# Designing a minibinder for a Knr4/Smi1-like protein

The target is a Knr4/Smi1-like domain-containing protein from Bacteroidota.

Target sequence: MKDFENILIENGWKKHIENSENSSLIFEDIEKMIGFKLPDDYSEYVQNFYGGENFIGNEYIILWDLNDLVEYNQDYEIIQNLKNIIGIGGNGGGEFIGIEYLKDSEYRIVLCPLIGMNEKDFMEIGSSFSDFLMRLQLGKNWFK

Starting binder sequence: MTEEEREEIEQRIEMIEEVLENAEETIEAAEEYAKEVDDPGKKKHAKKIIKILEEEYEHMEDLKEEYEEQLQ

Structure prediction before any mutation:
């Protein structure tokens, strides 16, 4: 479960020194907005790390800070255009990274274009947040 | 710097160049979408996305310059 933390630290992500006491309130707002609970591995990541961006393997990855998730999802209008998903970052090239709720507490990580957002265009890039980071560390590419 | 380090920096630059090409194509697509939609809400959305894409483009250009400076 914590193997993904080593991947993030090795690629320059920073852990919080001061853990936010407001995390539960932010999570309540997020889960109310999206209609599902965030998966445990992403929740642990986003509570304990600042947002950041860097290469991981062969891809450029942007992961948004917990405090910015609601604003980014609203500004990108992800929830307005798509169901059962929350945006969590991007790749710098016009696509966002999202967590899609499938059912029965199952999730996947997808890449989706920012313009013309459509479920038909979801590309699976992980079966979980942990798996997504592991695929990147192993050098997988999604844009080719 | 080692030759291995130089090669990695050059690879990062090439990767960023590909990201910039994709971003430029996405901006063009967003501009086309904004022209074609009649709905004011969708047009406003497209304009927001174009601004976001342009800001990401500028950020990635700055990142590329930082890598290029390491080769100097």
């Amino acid at each position: 479960m914590k193997d993904f933390e080593n991947i993030l630290i090795e690629n320059g992500w920073k852990k919080h020194i001061e853990n936010s006491e407001n995390s539960s309130l932010i999570f309540e707002d997020i889960e109310k907005m999206i209609g599902f609970k965030l998966p445990d591995d992403y929740s642990e990541y986003v509570q304990n790390f600042y947002g950041g961006e860097n290469f991981i393997g062969n891809e450029y990855i942007i992961l948004w800070d917990l405090n910015d998730l609601v604003e980014y999802n609203q500004d990108y209008e992800i929830i307005q255009n798509l169901k059962n998903i929350i945006g969590i970052g991007g790749n710098g090239g016009g696509e966002f990274i999202g967590i899609e709720y499938l059912k029965d507490s199952e999730y996947r990580i997808v890449l989706c274009p920012l313009i013309g957002m459509n479920e038909k265009d979801f590309m699976e890039i992980g079966s979980s947040f942990s798996d997504f980071l592991m695929r990147l560390q192993l050098g997988k590419n999604w844009f080719k | 710097m080692t030759e291995e380090e130089r090669e990695e920096i050059e690879q990062r630059i090439e990767m960023i160049e590909e990201v910039l090409e994709n971003a430029e194509e996405t901006i063009e697509a967003a501009e086309e979408y904004a022209k074609e939609v009649d709905d004011p809400g969708k047009k406003k959305h497209a304009k927001k996305i174009i601004k976001i894409l342009e800001e990401e483009y500028e950020h990635m250009e700055d990142l590329k310059e930082e890598y290029e400076e390491q080769l100097q």

All structures and outcomes here are a model's predictions, plausible but untested by experiment.

## Along the binder's two helices

The first mutant changes the starting binder, our baseline, from V to L at position 19 and Y to H at 33. V19 rests on target G92, and Y33 on target I115. The modelled interface deteriorates. L19 reaches target F55 and Y60 instead, and H33 keeps its partner. Binder A23 and A30 lose their contacts, suggesting that the first helix shifts.

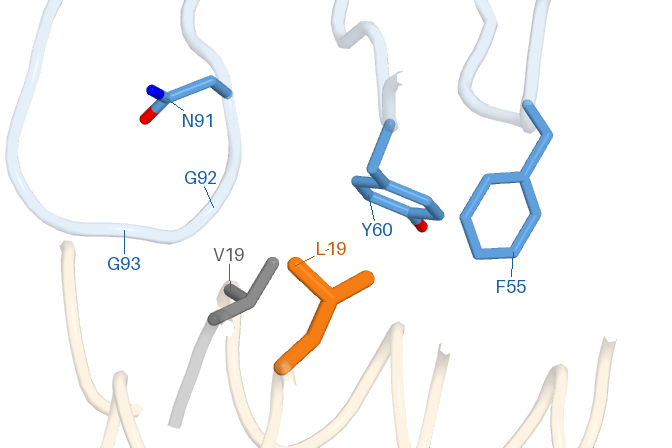
V to L at position 19 near target F55, Y60 and G92, with the old side chain gray, the new one orange and the target blue. Here and below, any dashes link polar atoms that lie close in one sampled model; a bond that most other predictions lack is treated as absent in the text.

Next come I to N at position 16 and A to W at 30, where the old residues touch target F55 and I115, respectively. This mutant ranks far worse. The model cannot place it reliably; a lost hydrophobic contact or an oversized tryptophan could be responsible.

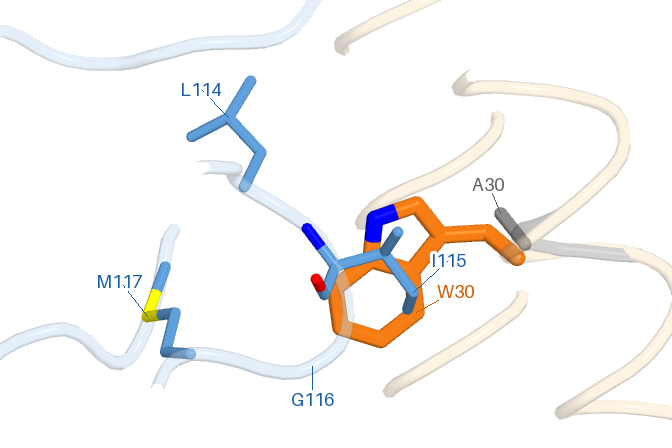
A to W at position 30, overlaid on the baseline pose beside target L114 to M117.

Another mutant combines R to S at position 12, E to Q at 18, K to R at 48 and I to V at 49. R12 lies against target F55, and I49 against target L114 and I115; E18 and K48 make little contact. Binding is predicted to weaken greatly. R48 forms a salt bridge with target D75, but S12 loses target F55 and V49 trades target L114 for Y76. The lost packing may outweigh the new charge pair.

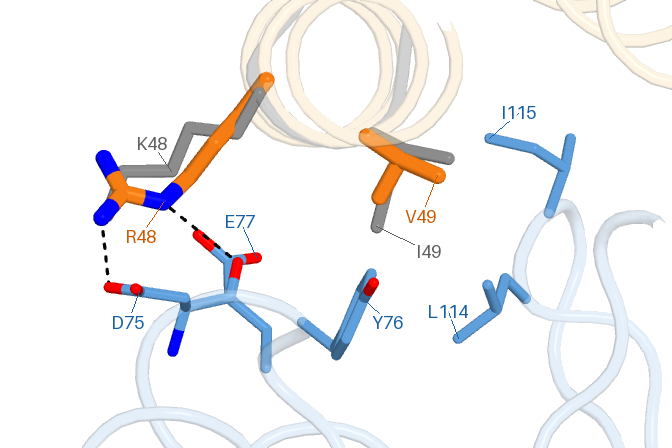
I to V at position 49 and K to R at 48, near target D75, Y76 and L114.

R to V at position 12 and M to H at 15 alter two neighbors of target F55, with M15 also touching target N58. The modelled interface deteriorates sharply. Both replacements keep those partners, so local contacts explain little, although binder A23, M60 and Y67 lose contacts elsewhere.

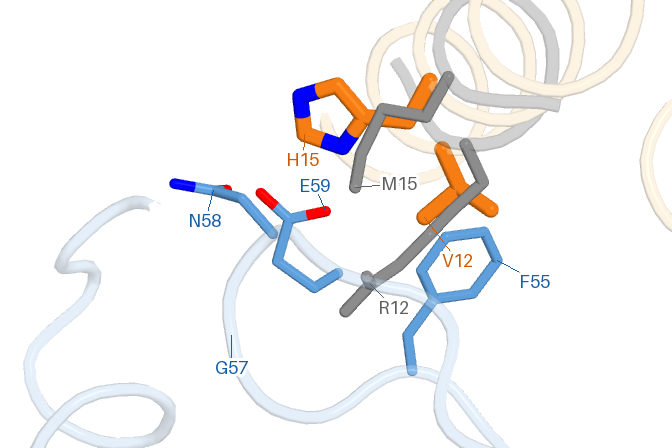
M to H at position 15 and R to V at 12, near target F55 and N58.

## Around the target's glycine loop and Y76

V to T at position 19 and I to F at 49 replace residues touching target G92 and the target's L114–I115 pair, respectively. The result ranks far worse. T19 only grazes the loop, while F49 keeps its partners and adds target Y76. Added polarity at 19 or bulk at 49 may spoil the fit.

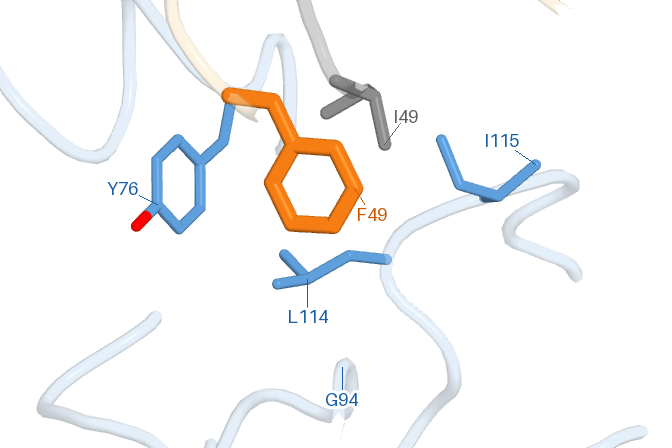
I to F at position 49, beside target Y76, L114 and I115.

Now consider M to L at position 1, A to V at 29, E to N at 56 and M to F at 60. Only M60 has firm contacts, with target Y60 and G92; E56 skims the target's G92–G94 loop. The modelled interface improves, and all four mutations enter the baseline. F60 keeps methionine's partners, V29 reaches target I115, and L1 stays uninvolved. Plausibly, a rigid ring suits the tyrosine and glycine surface, and neutral N56 is easier to bury than a carboxylate, but neither effect is isolated.

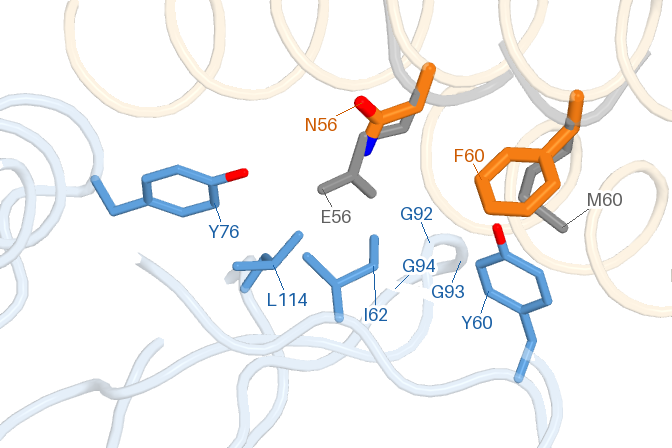
M to F at position 60 and E to N at 56, near target Y60, Y76 and G92.

On this baseline come V to S at position 19, I to L at 49 and I to F at 52. The old residues face target G92, L114–I115 and Y76, respectively. Predicted binding weakens substantially. S19 hardly reaches the loop, L49 exchanges target L114 for Y76, and F52 adds target D75. Binder Y33 also loses target I115, so poorer hydrophobic packing is a possible cause.

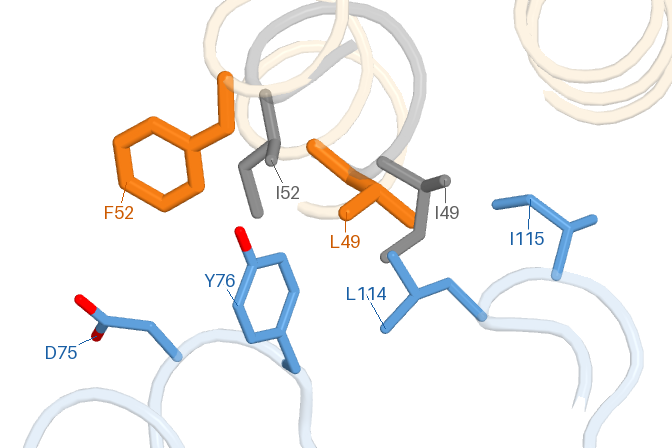
I to L at position 49 and I to F at 52, near target D75, Y76 and I115.

The next mutant carries Y to I at position 33, K to R at 48, I to K at 52 and L to I at 53. Y33 covers target I115 and G116, K48 pairs with target E77, I52 touches target Y76, and L53 makes only glancing contact. It ranks worse. K52 gains a salt bridge to target D75 and R48 bonds to that residue's backbone, but I33 loses target G116. Polar gains may count for little where water competes.

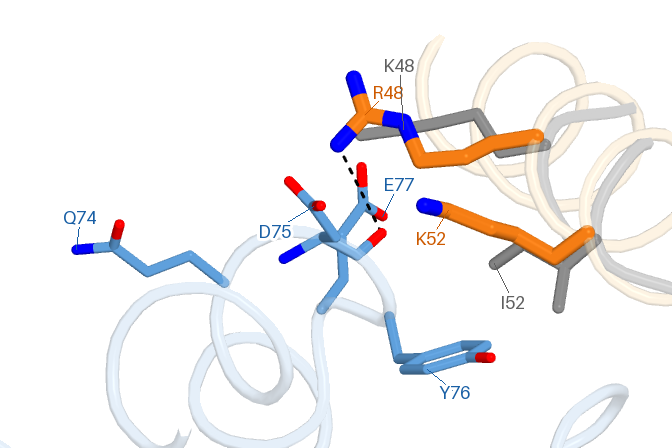
K to R at position 48 and I to K at 52, near target D75, Y76 and E77.

## Beside target I115, Y60 and E77

A to S at position 30 and L to T at 63 replace residues resting on target I115 and Y60, respectively. The modelled interface deteriorates greatly. S30 keeps its contact, but T63 has no lasting partner. Burying a hydroxyl beside isoleucine and uncovering a tyrosine could both be costly.

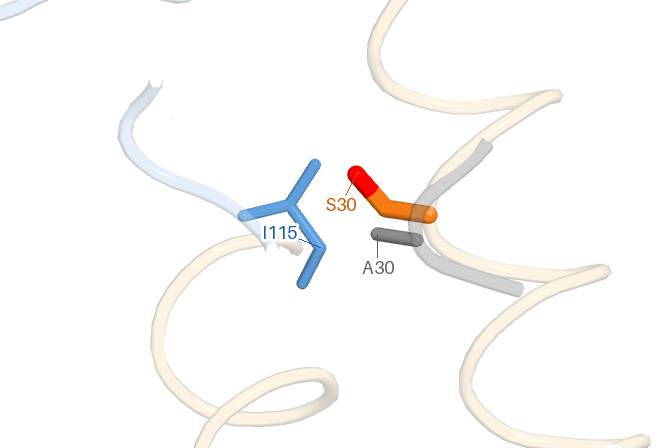
A to S at position 30, beside target I115.

Take N to L at position 22, H to Q at 45 and A to V at 46. N22 and A46 only brush the target, whereas H45 touches target M117 and hydrogen-bonds to target E77 and the L114 backbone. This combination ranks far worse. L22 settles against target G93 and V46 has no steady partner. Q45 swaps histidine's bonds for one to the backbone of target Y76, perhaps anchoring the second helix less well than a ring does.

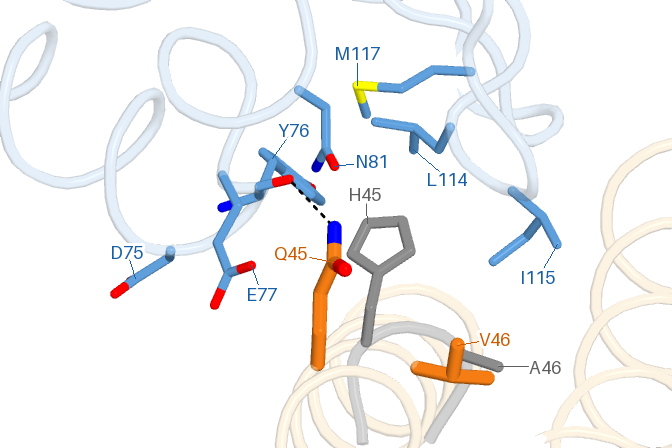
H to Q at position 45 and A to V at 46, near target Y76, E77 and L114.

## Around target G93 and E95

N to H at position 22, T to N at 26 and E to A at 69 come together. N22 grazes target G93, T26 touches target G94, and E69 has no partner. Binding is predicted to strengthen, and this mutant becomes the baseline. H22 lies against target G93 and hydrogen-bonds to target E95, while N26 bonds to the G93 backbone. Glycine leaves its backbone accessible, which probably suits these polar side chains. A69 remains outside the interface.

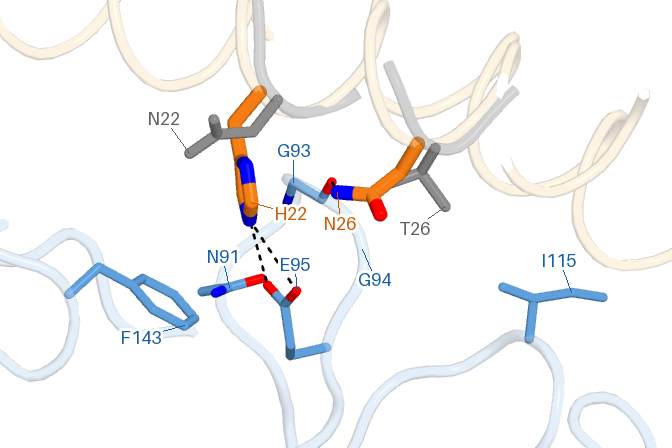
N to H at position 22 and T to N at 26, near target G93, G94 and E95.

## The glycine loop and its hydrophobic flanks

Y to L at positions 33 and 67 replaces rings lying on target I115–G116 and F55, respectively. The mutant ranks worse. L33 scarcely meets target I115 and L67 loses contact, suggesting that leucine lacks the necessary reach.

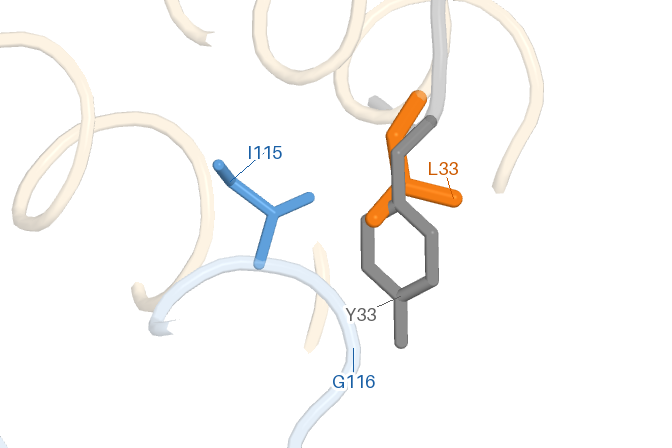
Y to L at position 33, beside target I115 and G116.

The second helix now receives I to V at position 52, L to F at 53, N to Q at 56 and L to F at 63. I52 touches target Y76, L53 skims the glycine loop, N56 bonds to the backbone of target G92, and L63 touches target Y60. The modelled interface deteriorates. F53 gains packing against target G94, L114 and I115, but the other replacements make only faint contact, probably offsetting that gain.

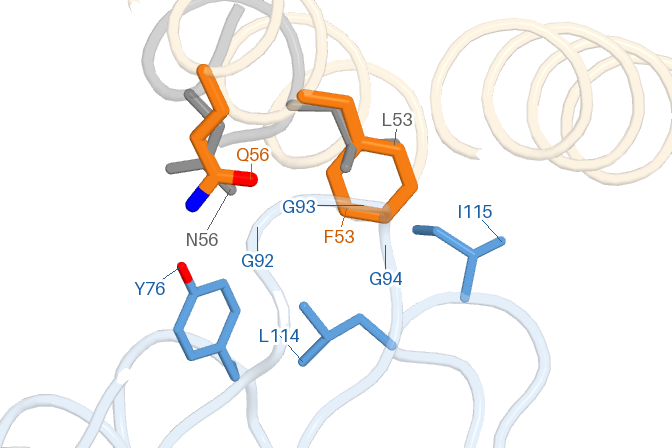
L to F at position 53 and N to Q at 56, near target G92, G94 and L114.

Another mutant joins Q to H at position 11, H to T at 22, A to H at 23 and I to F at 49. Q11 brushes target N58, H22 bonds to target E95, A23 meets target G93, and I49 sits on target L114 and I115. Predicted binding weakens sharply. H11 and H23 gain hydrogen bonds to target N58 and G92, and F49 keeps its partners. T22 loses the bond to target E95, a plausible part of the cost.

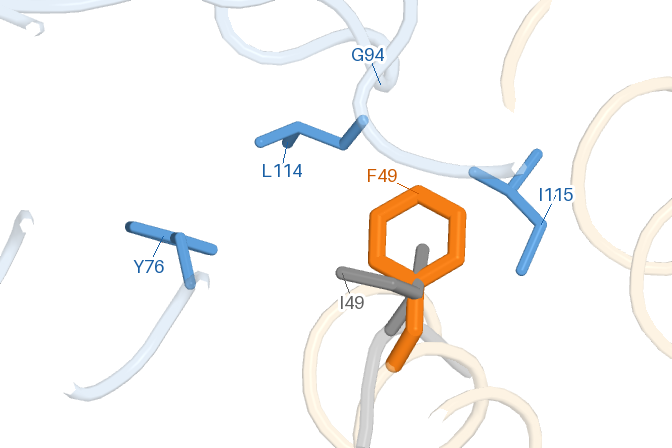
I to F at position 49, near target Y76, G94, L114 and I115.

Next are H to N at position 22, A to G at 23, N to M at 56 and L to W at 63. H22, A23 and N56 engage the target's G92–E95 stretch, and L63 touches target Y60. The design ranks far worse. W63 spans target F55 and Y60, but N22 and G23 disengage, and M56 lacks asparagine's backbone bond. The hold on the loop probably suffers.

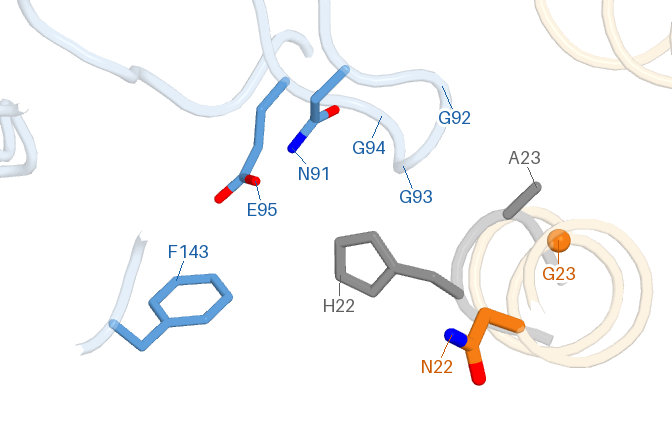
H to N at position 22 and A to G at 23, near target G93 and E95.

A to I at position 23 accompanies H to Y at 45. A23 touches target G93, and H45 bonds to target E77 and the L114 backbone. The modelled interface improves, and both mutations are kept. I23 stays on target G93. Y45 bonds to the backbones of target Y76 and L114 and lies against both, as well as target E77 and I115. Bridging these segments may explain the gain, though I23 could contribute.

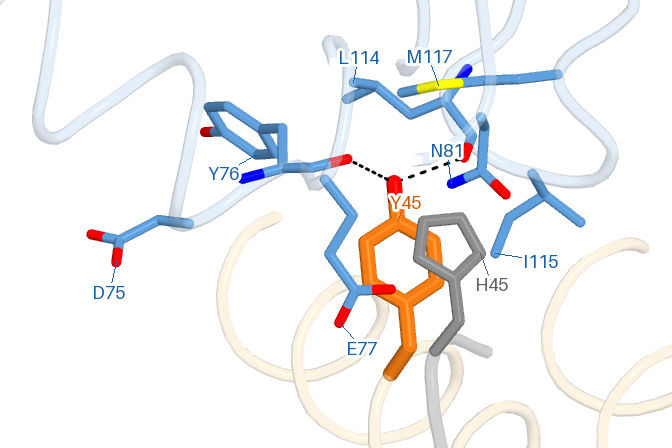
H to Y at position 45, among target Y76, E77, L114 and I115.

## The whole interface

This mutant is the best overall, ranking far better than the start, with a confidently predicted interface.

Final sequence: LTEEEREEIEQRIEMIEEVLEHIEENIEVAEEYAKEVDDPGKKKYAKKIIKILEENYEHFEDLKEEYEAQLQ

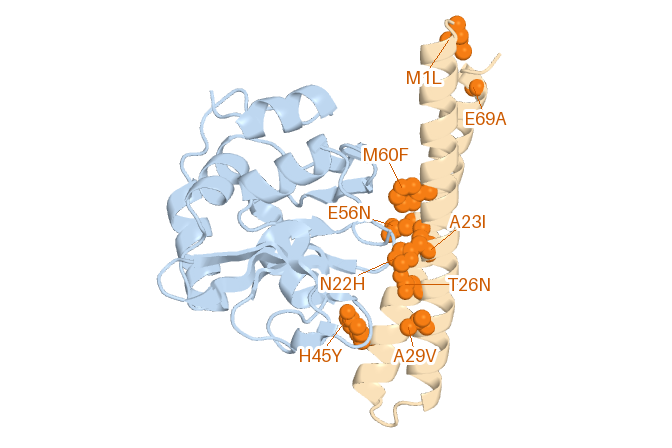
The final complex, with the target pale blue, the binder pale orange and side chains that differ from the start as orange spheres.

The predictions favor hydrophobic packing on both sides of a hydrogen-bonded center, although no mutation is tested alone. On one side, binder R12, M15 and I16 cover target F55, and aromatic F60 meets target Y60. On the other, small A30, aromatic Y33 and Y45, and branched I49 and I52 fit around target Y76, L114 and I115. Between them, binder I23 rests on the glycine loop, while polar H22, N26 and N56 bond to its backbone or to target E95.

The predictions disfavor combinations that replace binder V19, I49, I52 or L63, remove the tyrosine at 33, or put bulk or polarity at 30. They also argue against giving up packing or loop hydrogen bonds for a salt bridge to target D75.